Target, a bacterial thioredoxin: MIVRACPACGQRNRVPARHLASTGRCGGCRGSLPPLDTPLDVTTGEFDELIARSPVPVLVDFWAEWCGPCKQAAPELQTLARRLAGRGVVAKVNTEREPALARRFNIRSIPYFAVFRDGAKRAERTGLLPASELQRWIEQTG

Starting design, an 87-residue minibinder: GEEEEEAERLMDFLDRAYEEYERTGELPDFENDPSLTEEQKELLRRGFDSGLLKSGFFYASLNYIYDKATPEQKEILDEFRKLLYPQ

Predicted complex (target, then binder):
């Protein structure tokens, strides 16, 4: 399950990862729960569900607080997530909070971006990229 | 408060039940779960009897499948919603 805040009322909703790109209803206010349009911070367990269950491509940003270029990437990821809403998901993994997940992918340089589709990593890149390049990349890869 | 804590325990149970069902095809024994209230257990029994828990629809039903549920299933989901989101 993934936790989403309702954009209208702030209610935290626990939802299946396969529905993040879908329109639903908030459990609290019953209003629209639109497709996710912001980057989602995920734990290892949430990452595993998201990669296994997402019906749309997922771009994952592996980052850390000490990484200056990672902080510069944050507004580009916000823009990307908005543009991909309904057809792609942007996730973020804090490598300091999730070190086992970072080791699983042998992360040696951050920001590290990976595109996942159908439960598999399809591509990877390192280094700061603008939203337009990330969008083209996920659209060509996923 | 206590009502919010009960809602969190119910949410945690539903998360575990979903993961267990995905892994084994079986729901956990909720009747003997000490984290659940008798009201919550009664509602889970009704969900099971109505086919919500067996169908797998329950884990997506509150947020994404509600409009396709039968009137009986909607009533049960409305009660679950009130327990999960007490306000």
């Amino acid at each position: 399950m993934i936790v989403r805040a309702c954009p209208a009322c702030g209610q935290r909703n626990r939802v299946p990862a396969r529905h993040l790109a879908s329109t639903g209803r908030c459990g609290g206010c019953r209003g629209s729960l639109p497709p996710l349009d912001t980057p989602l911070d995920v734990t290892t367990g949430e990452f595993d569900e998201l990669i296994a269950r997402s019906p749309v491509p997922v771009l994952v940003d592996f980052w850390a607080e000490w990484c200056g270029p990672c902080k510069q990437a944050a507004p580009e990821l916000q823009t990307l997530a908005r543009r991909l809403a309904g057809r792609g998901v942007v996730a973020k993994v804090n490598t300091e909070r999730e070190p086992a997940l970072a080791r699983r992918f042998n992360i040696r340089s951050i920001p590290y971006f990976a595109v996942f589709r159908d439960g598999a990593k399809r591509a990877e890149r390192t280094g700061l990229l603008p939203a337009s390049e990330l969008q083209r990349w996920i659209e060509q890869t996923g | 408060g206590e009502e919010e804590e009960e809602a969190e325990r119910l949410m945690d149970f539903l998360d575990r039940a979903y993961e267990e069902y995905e892994r084994t095809g079986e729901l956990p024994d909720f009747e003997n779960d000490p984290s659940l209230t008798e009201e919550q257990k009664e509602l889970l029994r009704r969900g099971f009897d109505s086919g919500l828990l067996k169908s797998g629809f329950f884990y997506a039903s509150l947020n994404y499948i509600y409009d396709k549920a039968t009137p009986e299933q909607k009533e049960i989901l409305d009660e679950f919603r009130k327990l999960l989101y007490p306000q």

The site on the target is rich in arginine, with R14, R25 and R30 on strands and R18 and R53 on helices. Binder helix 1 sets E8, M11 and D12 against target R14, and reaches target M1, R18 and R53. A binder loop carrying N63, Y64 and D67 lies along target V15 and H19 to R25, while binder D78, R81 and Y85 meet the region around target G27 and R30.

All structures and outcomes here are computed predictions, and no binding has been measured.

## Trial 1: E8R and Y85R

E8R with Y85R is expected to reduce affinity sharply, and no reliable pose emerges. Binder E8 forms a salt bridge with target R14, and binder Y85 rests on target Q11, G27 and G28. Extra positive charge probably suits this basic surface poorly, though either mutation could be responsible.

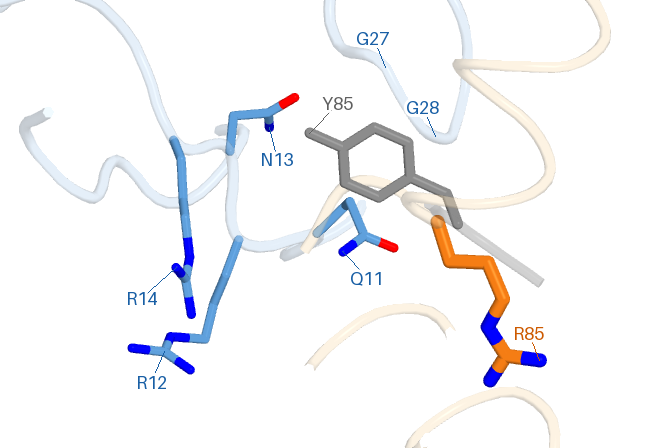
Y85R laid onto the earlier pose near target Q11, G27 and G28, with the old side chain gray, the new one orange and target residues blue. Throughout, dashed lines are the polar contacts of just the one model drawn; the discussion ignores those that don't recur across predictions.

## Trial 2: E22M, E26K and S55D

E22M, E26K and S55D leave predicted affinity about the same. Binder M22 still lies against target R53 without the glutamate's salt bridge, suggesting that this charge pair is dispensable. The two loop positions make no lasting contact, and the starting design remains the running best.

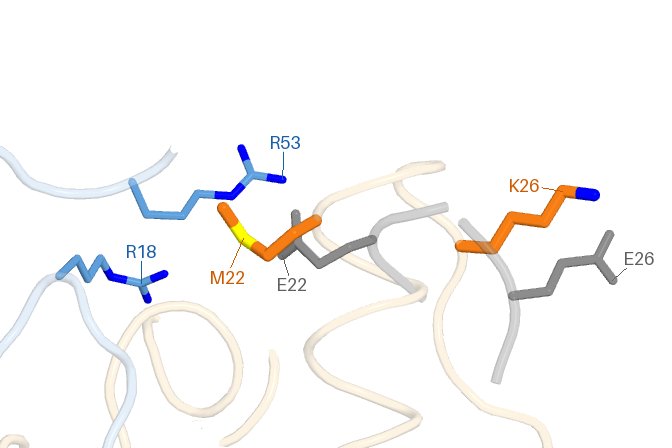
E22M and E26K, with target R18 and R53.

## Trial 3: Y18F, N63H and Y85I

A large loss of affinity is expected from Y18F, N63H and Y85I, which leave the pose uncertain. Binder Y18 loses the hydroxyl available to bond with target R18, and position 85 loses its ring. Binder N63 hydrogen-bonds to target N13 and the R25 backbone, an arrangement that a bulkier histidine may not reproduce.

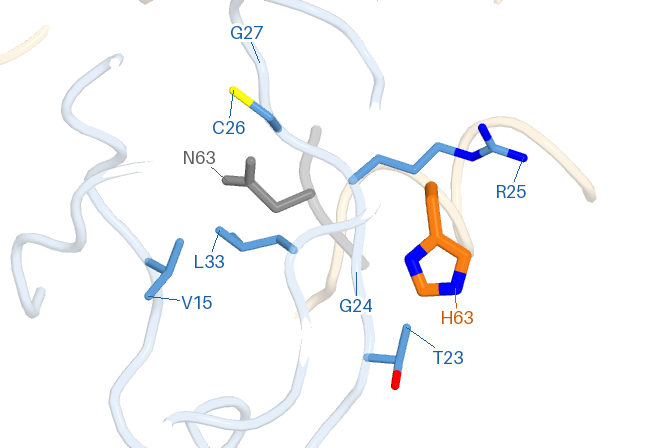
N63H laid onto the earlier pose near target V15, R25 and L33.

## Trial 4: F48R and F57Y

Little change in affinity is expected from F48R with F57Y. Binder position 48, in helix 2, stays clear of the target. The new loop tyrosine leans on target R18, but this brings no evident benefit, and the pair is not kept.

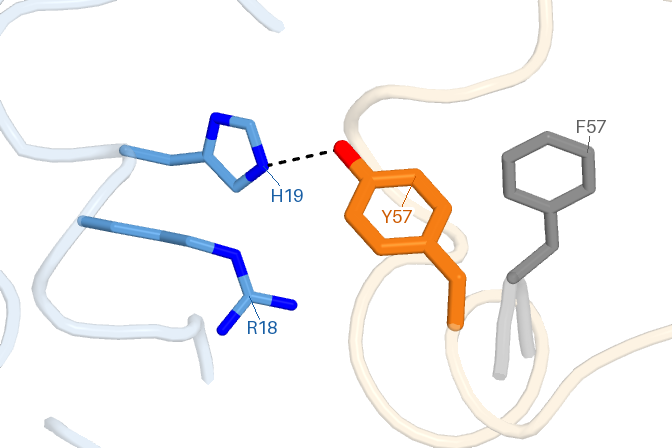
F57Y, with target R18 and H19.

## Trial 5: Y64F and D78E

Y64F with D78E is expected to reduce affinity greatly, with no dependable pose. Binder Y64 covers target V15, H19, S22, T23 and G24 and hydrogen-bonds to the H19 backbone, while binder D78 pairs with target R30. Removing a hydroxyl or lengthening an acid looks conservative, but either may disturb a close fit.

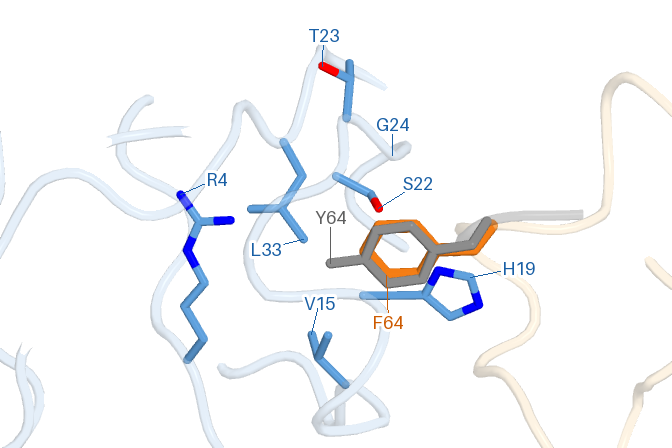
Y64F, with target V15, H19, S22, T23 and G24.

## Trial 6: Y66K and R81E

Predicted affinity falls steeply with Y66K and R81E, and the binder cannot be placed reliably. Binder Y66 only grazes target R30, while binder R81 lies against target G27 and R30. Glutamate might seem the better partner for R30, but arginine's packing may matter more, or the new lysine may be repelled.

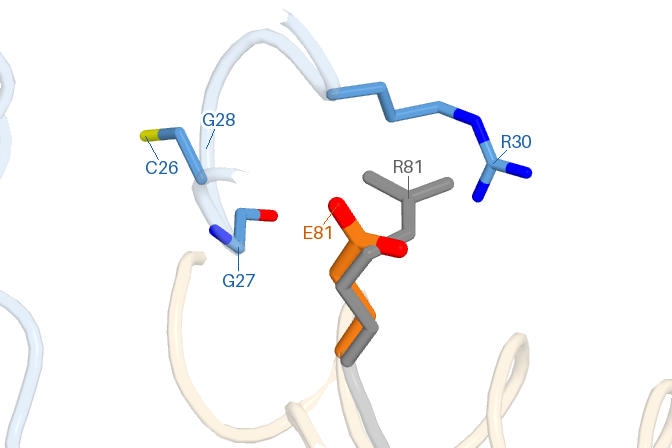
R81E laid onto the earlier pose near target G27 and R30.

## Trial 7: E22D and L62M

E22D with L62M is expected to reduce affinity, and the pose becomes uncertain. Aspartate may be too short to lie against target R53 as glutamate and methionine do. Binder L62 has no stable target contact but adjoins N63, so an effect on the loop is also possible.

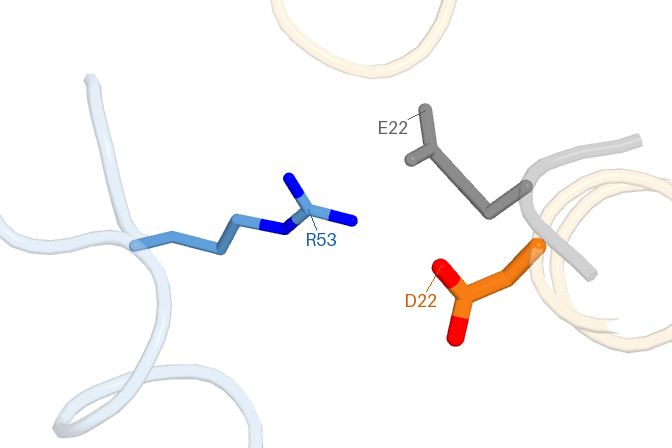
E22D laid onto the earlier pose near target R53.

## Trial 8: D67N and R81N

Much lower affinity is expected for D67N with R81N, which gives no trustworthy pose. Binder D67 loses the charge that pairs it with target R25. At binder position 81, asparagine removes the like charge near target R30 but may lack the reach to pack on target G27.

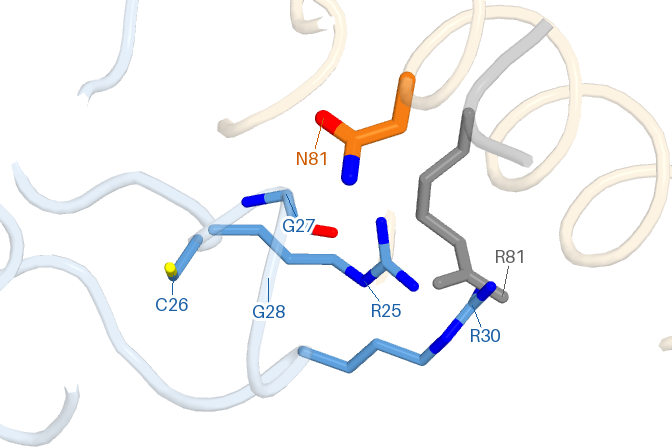
D67N's partner mutation R81N, with target R25, G27 and R30.

## Trial 9: Y18N and Y64H

Y18N and Y64H together are expected to reduce affinity markedly, leaving the pose unresolved. Binder Y18 touches target M1 and R18, and binder Y64 spans the patch from target V15 to G24. The smaller, more polar replacements probably cover these surfaces less well.

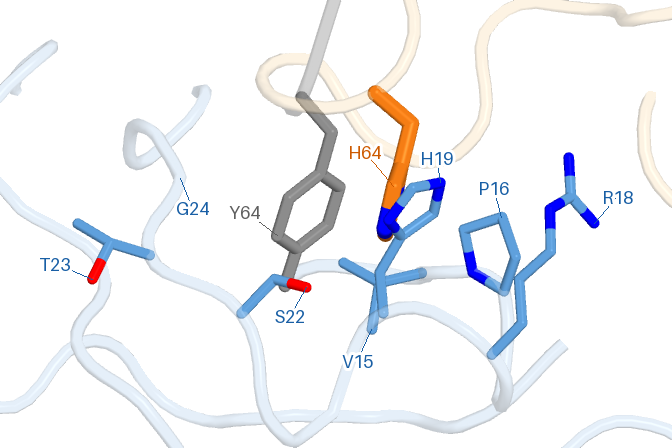
Y64H laid onto the earlier pose near target V15, H19 and S22.

## Trial 10: Y64F and Y85R

Combining Y64F with Y85R brings a large predicted drop in affinity and no settled pose. The mutations alter the binder rings that rest on target H19 and G27, respectively. Each has appeared in another unfavorable pair, which casts suspicion on both without isolating either.

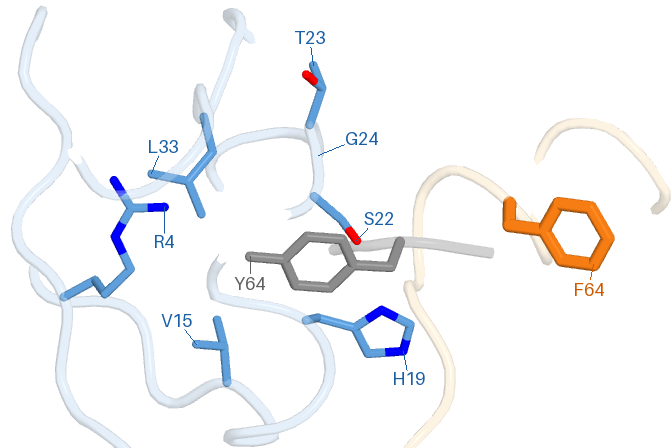
Y64F laid onto the earlier pose near target V15, H19 and T23.

## Trial 11: L62Y and A69L

L62Y with A69L is expected to reduce affinity severely, and no firm pose is found. Neither original residue holds a target contact, so lost contacts do not explain the result. Larger side chains may distort the binder loop that presents N63, Y64 and D67.

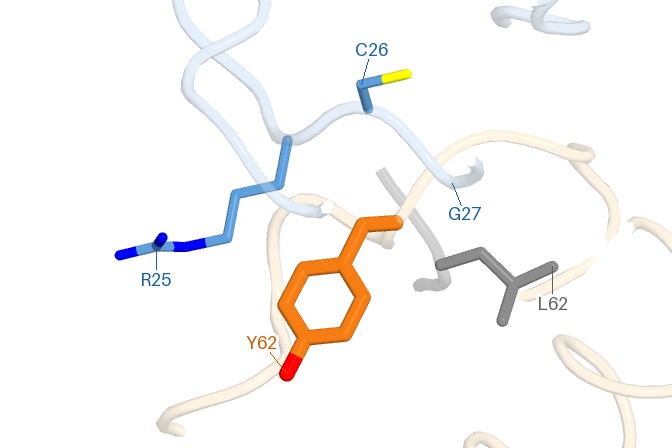
L62Y, with target R25, C26 and G27.

## Trial 12: Y64A and R81W

Affinity is expected to fall far with Y64A and R81W, and the pose is again unreliable. Alanine removes the binder ring that covers target V15 and H19. Tryptophan puts a rigid bulk where flexible binder R81 fits against target G27 and R30. The starting design is still the running best.

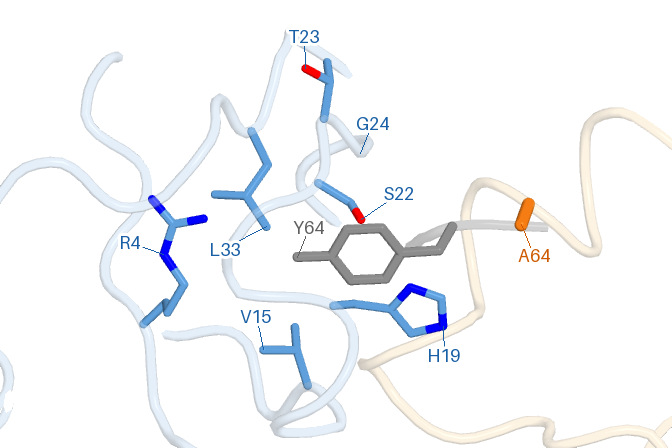
Y64A laid onto the earlier pose near target V15, H19 and G24.

## Trial 13: F48R, Y59P and S61D

F48R, Y59P and S61D are expected to enhance affinity, and all are carried forward. Binder S61 has no lasting contact, whereas D61 forms a salt bridge with target R18 and a hydrogen bond to target H19, a plausible source of the gain. Proline gives up binder Y59's faint touch on target M1 and P16 but may stiffen the loop; binder R48 makes no contact.

Elsewhere, binder Y85 gains packing on target N13. Binder Y64 loses its hydrogen bond to the target H19 backbone, so that bond appears not to be essential.

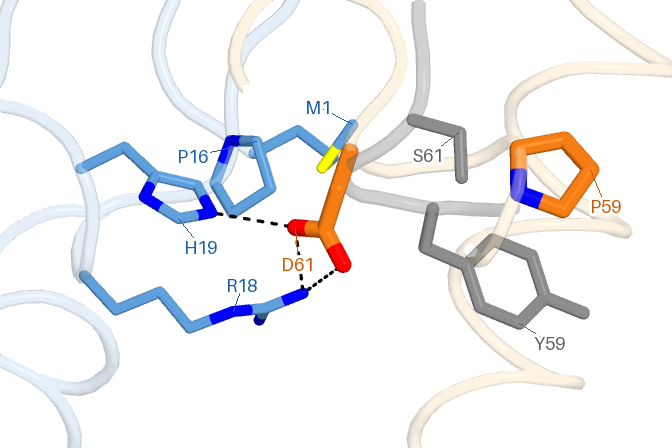
S61D and Y59P, with target M1, P16, R18 and H19.

## Trial 14: E22M and S55D

Adding E22M and S55D is expected to enhance affinity further, giving a new running best. Neither position holds a target contact before or after, although binder D61 now also packs against target H19. The effect may be indirect. These mutations made little difference alongside E26K in trial 2, so context seems to matter.

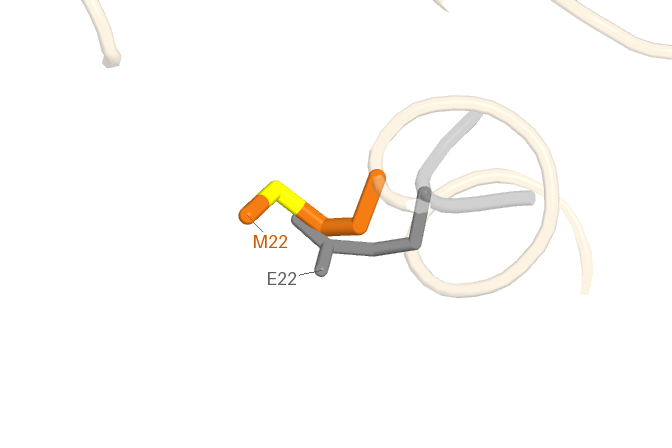
E22M, with no target residue close enough to be drawn.

## Trial 15: G1S and D61S

G1S with D61S is expected to reduce affinity. Binder position 1 makes no contact, while serine at 61 gives up the interactions with target R18 and H19. Binder D15 gains a salt bridge to target R14 as other contacts shift, but this apparently does not compensate. The result supports a role for D61, which is retained.

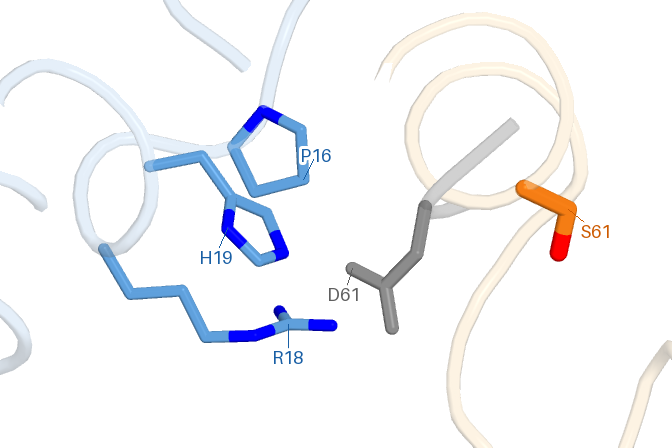
D61S, with target P16, R18 and H19.

## Trial 16: E2R and L53Y

Higher affinity is expected with E2R and L53Y, and this variant becomes the running best. Neither binder position contacts the target steadily in either form. Binder E8 gains a hydrogen bond involving backbone with target R14, hinting at a small repositioning of helix 1, but the contacts offer no direct explanation.

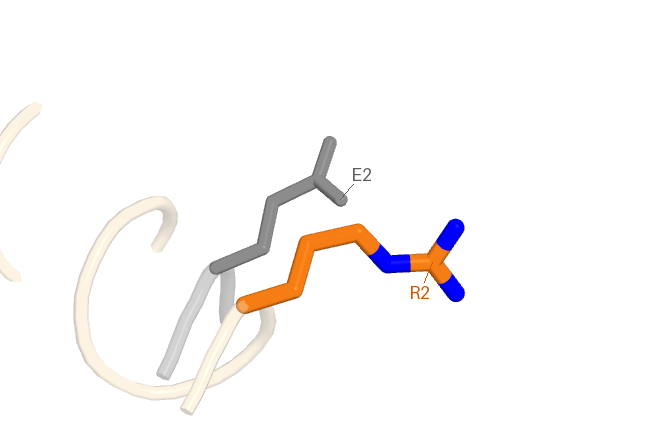
E2R, with no target residue near enough to show.

## Trial 17: D15S, Y18R and D67G

D15S, Y18R and D67G are expected to reduce affinity heavily, with no convincing pose. Serine removes a like charge near target E49 but may weaken packing on target M1. The new binder arginine replaces a ring that rests on target R18, inviting repulsion, and glycine removes the binder's salt bridge to target R25.

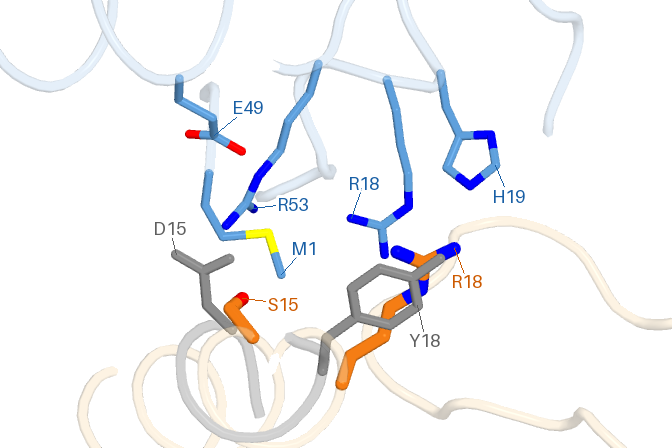
D15S and Y18R laid onto the earlier pose near target M1, R18 and E49.

## Trial 18: E8K, D12K and E19P

A steep decline in affinity is expected from E8K, D12K and E19P. All three binder positions lose their contacts: E8 and D12 with target R14, and E19 its salt bridge with target R53. The lysines are probably repelled, and proline may disrupt helix 1. Farther away, binder N63 leaves target L33, and binder R81 loses a hydrogen bond to the target G27 backbone.

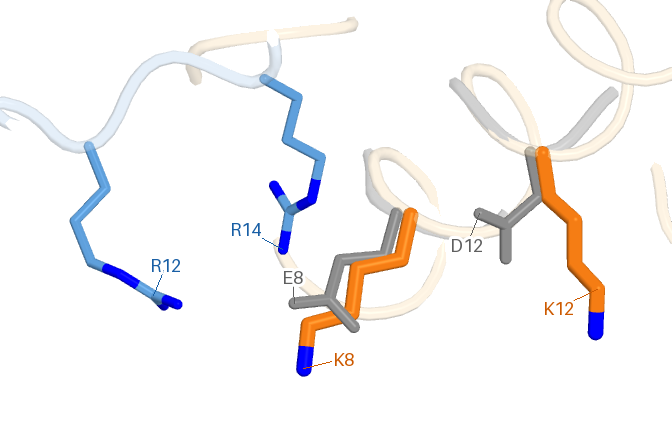
E8K and D12K, with target R12 and R14.

## Trial 19: D12Q, Y18D and Y85H

D12Q, Y18D and Y85H are expected to reduce affinity substantially, and the pose is left in doubt. Glutamine cannot keep binder D12's salt bridge to target R14. The other mutations shrink the binder side chains resting on target R18 and on target Q11, N13 and G27. Any of these changes could contribute.

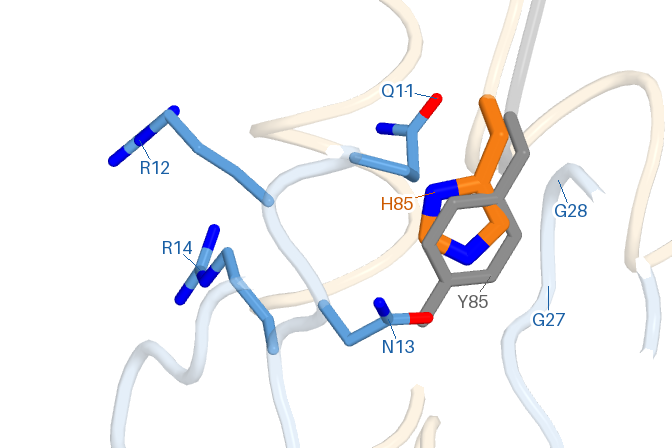
Y85H laid onto the earlier pose near target Q11, N13 and G27.

## The final design

The best design overall, from trial 16: GREEEEAERLMDFLDRAYEEYMRTGELPDFENDPSLTEEQKELLRRGRDSGLYKDGFFPADLNYIYDKATPEQKEILDEFRKLLYPQ

It carries E2R, E22M, F48R, L53Y, S55D, Y59P and S61D. Its modelled interface is confident, and its predicted affinity is far higher than at the start.

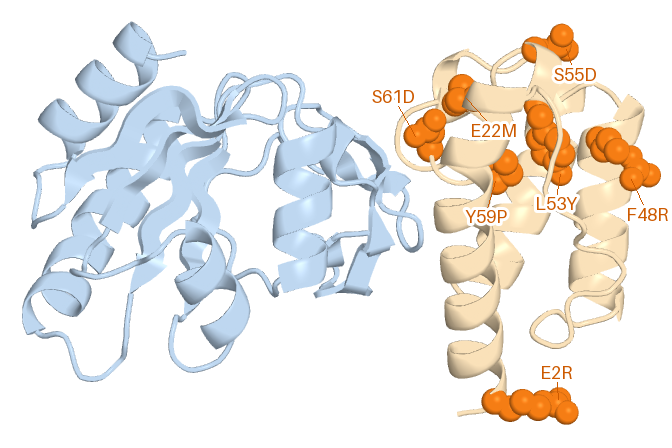
The whole final complex, with the target pale blue, the binder pale orange and side chains that differ from the start as orange spheres.

## What this target favors

The predictions favor acidic binder residues facing the target's arginines: E8 and D12 at R14, E19 at R53, D61 at R18 and H19, D67 at R25, and D78 at R30. They also favor keeping binder N63, whose compact amide and backbone provide hydrogen bonding to target N13 and R25.

Packing comes from binder M11 on target M1 and R14, and from binder tyrosines: Y18 on target R18, Y64 across the patch from target V15 to G24, and Y85 on target Q11, N13 and G27. Binder R81 is worth keeping against target G27 despite its like charge near R30.

The predictions argue against positive charge facing target R14 or R18, replacing those tyrosines, proline within helix 1, and added bulk at binder positions 62 and 69. Because the mutations always come in groups, these preferences are inferences from combined effects.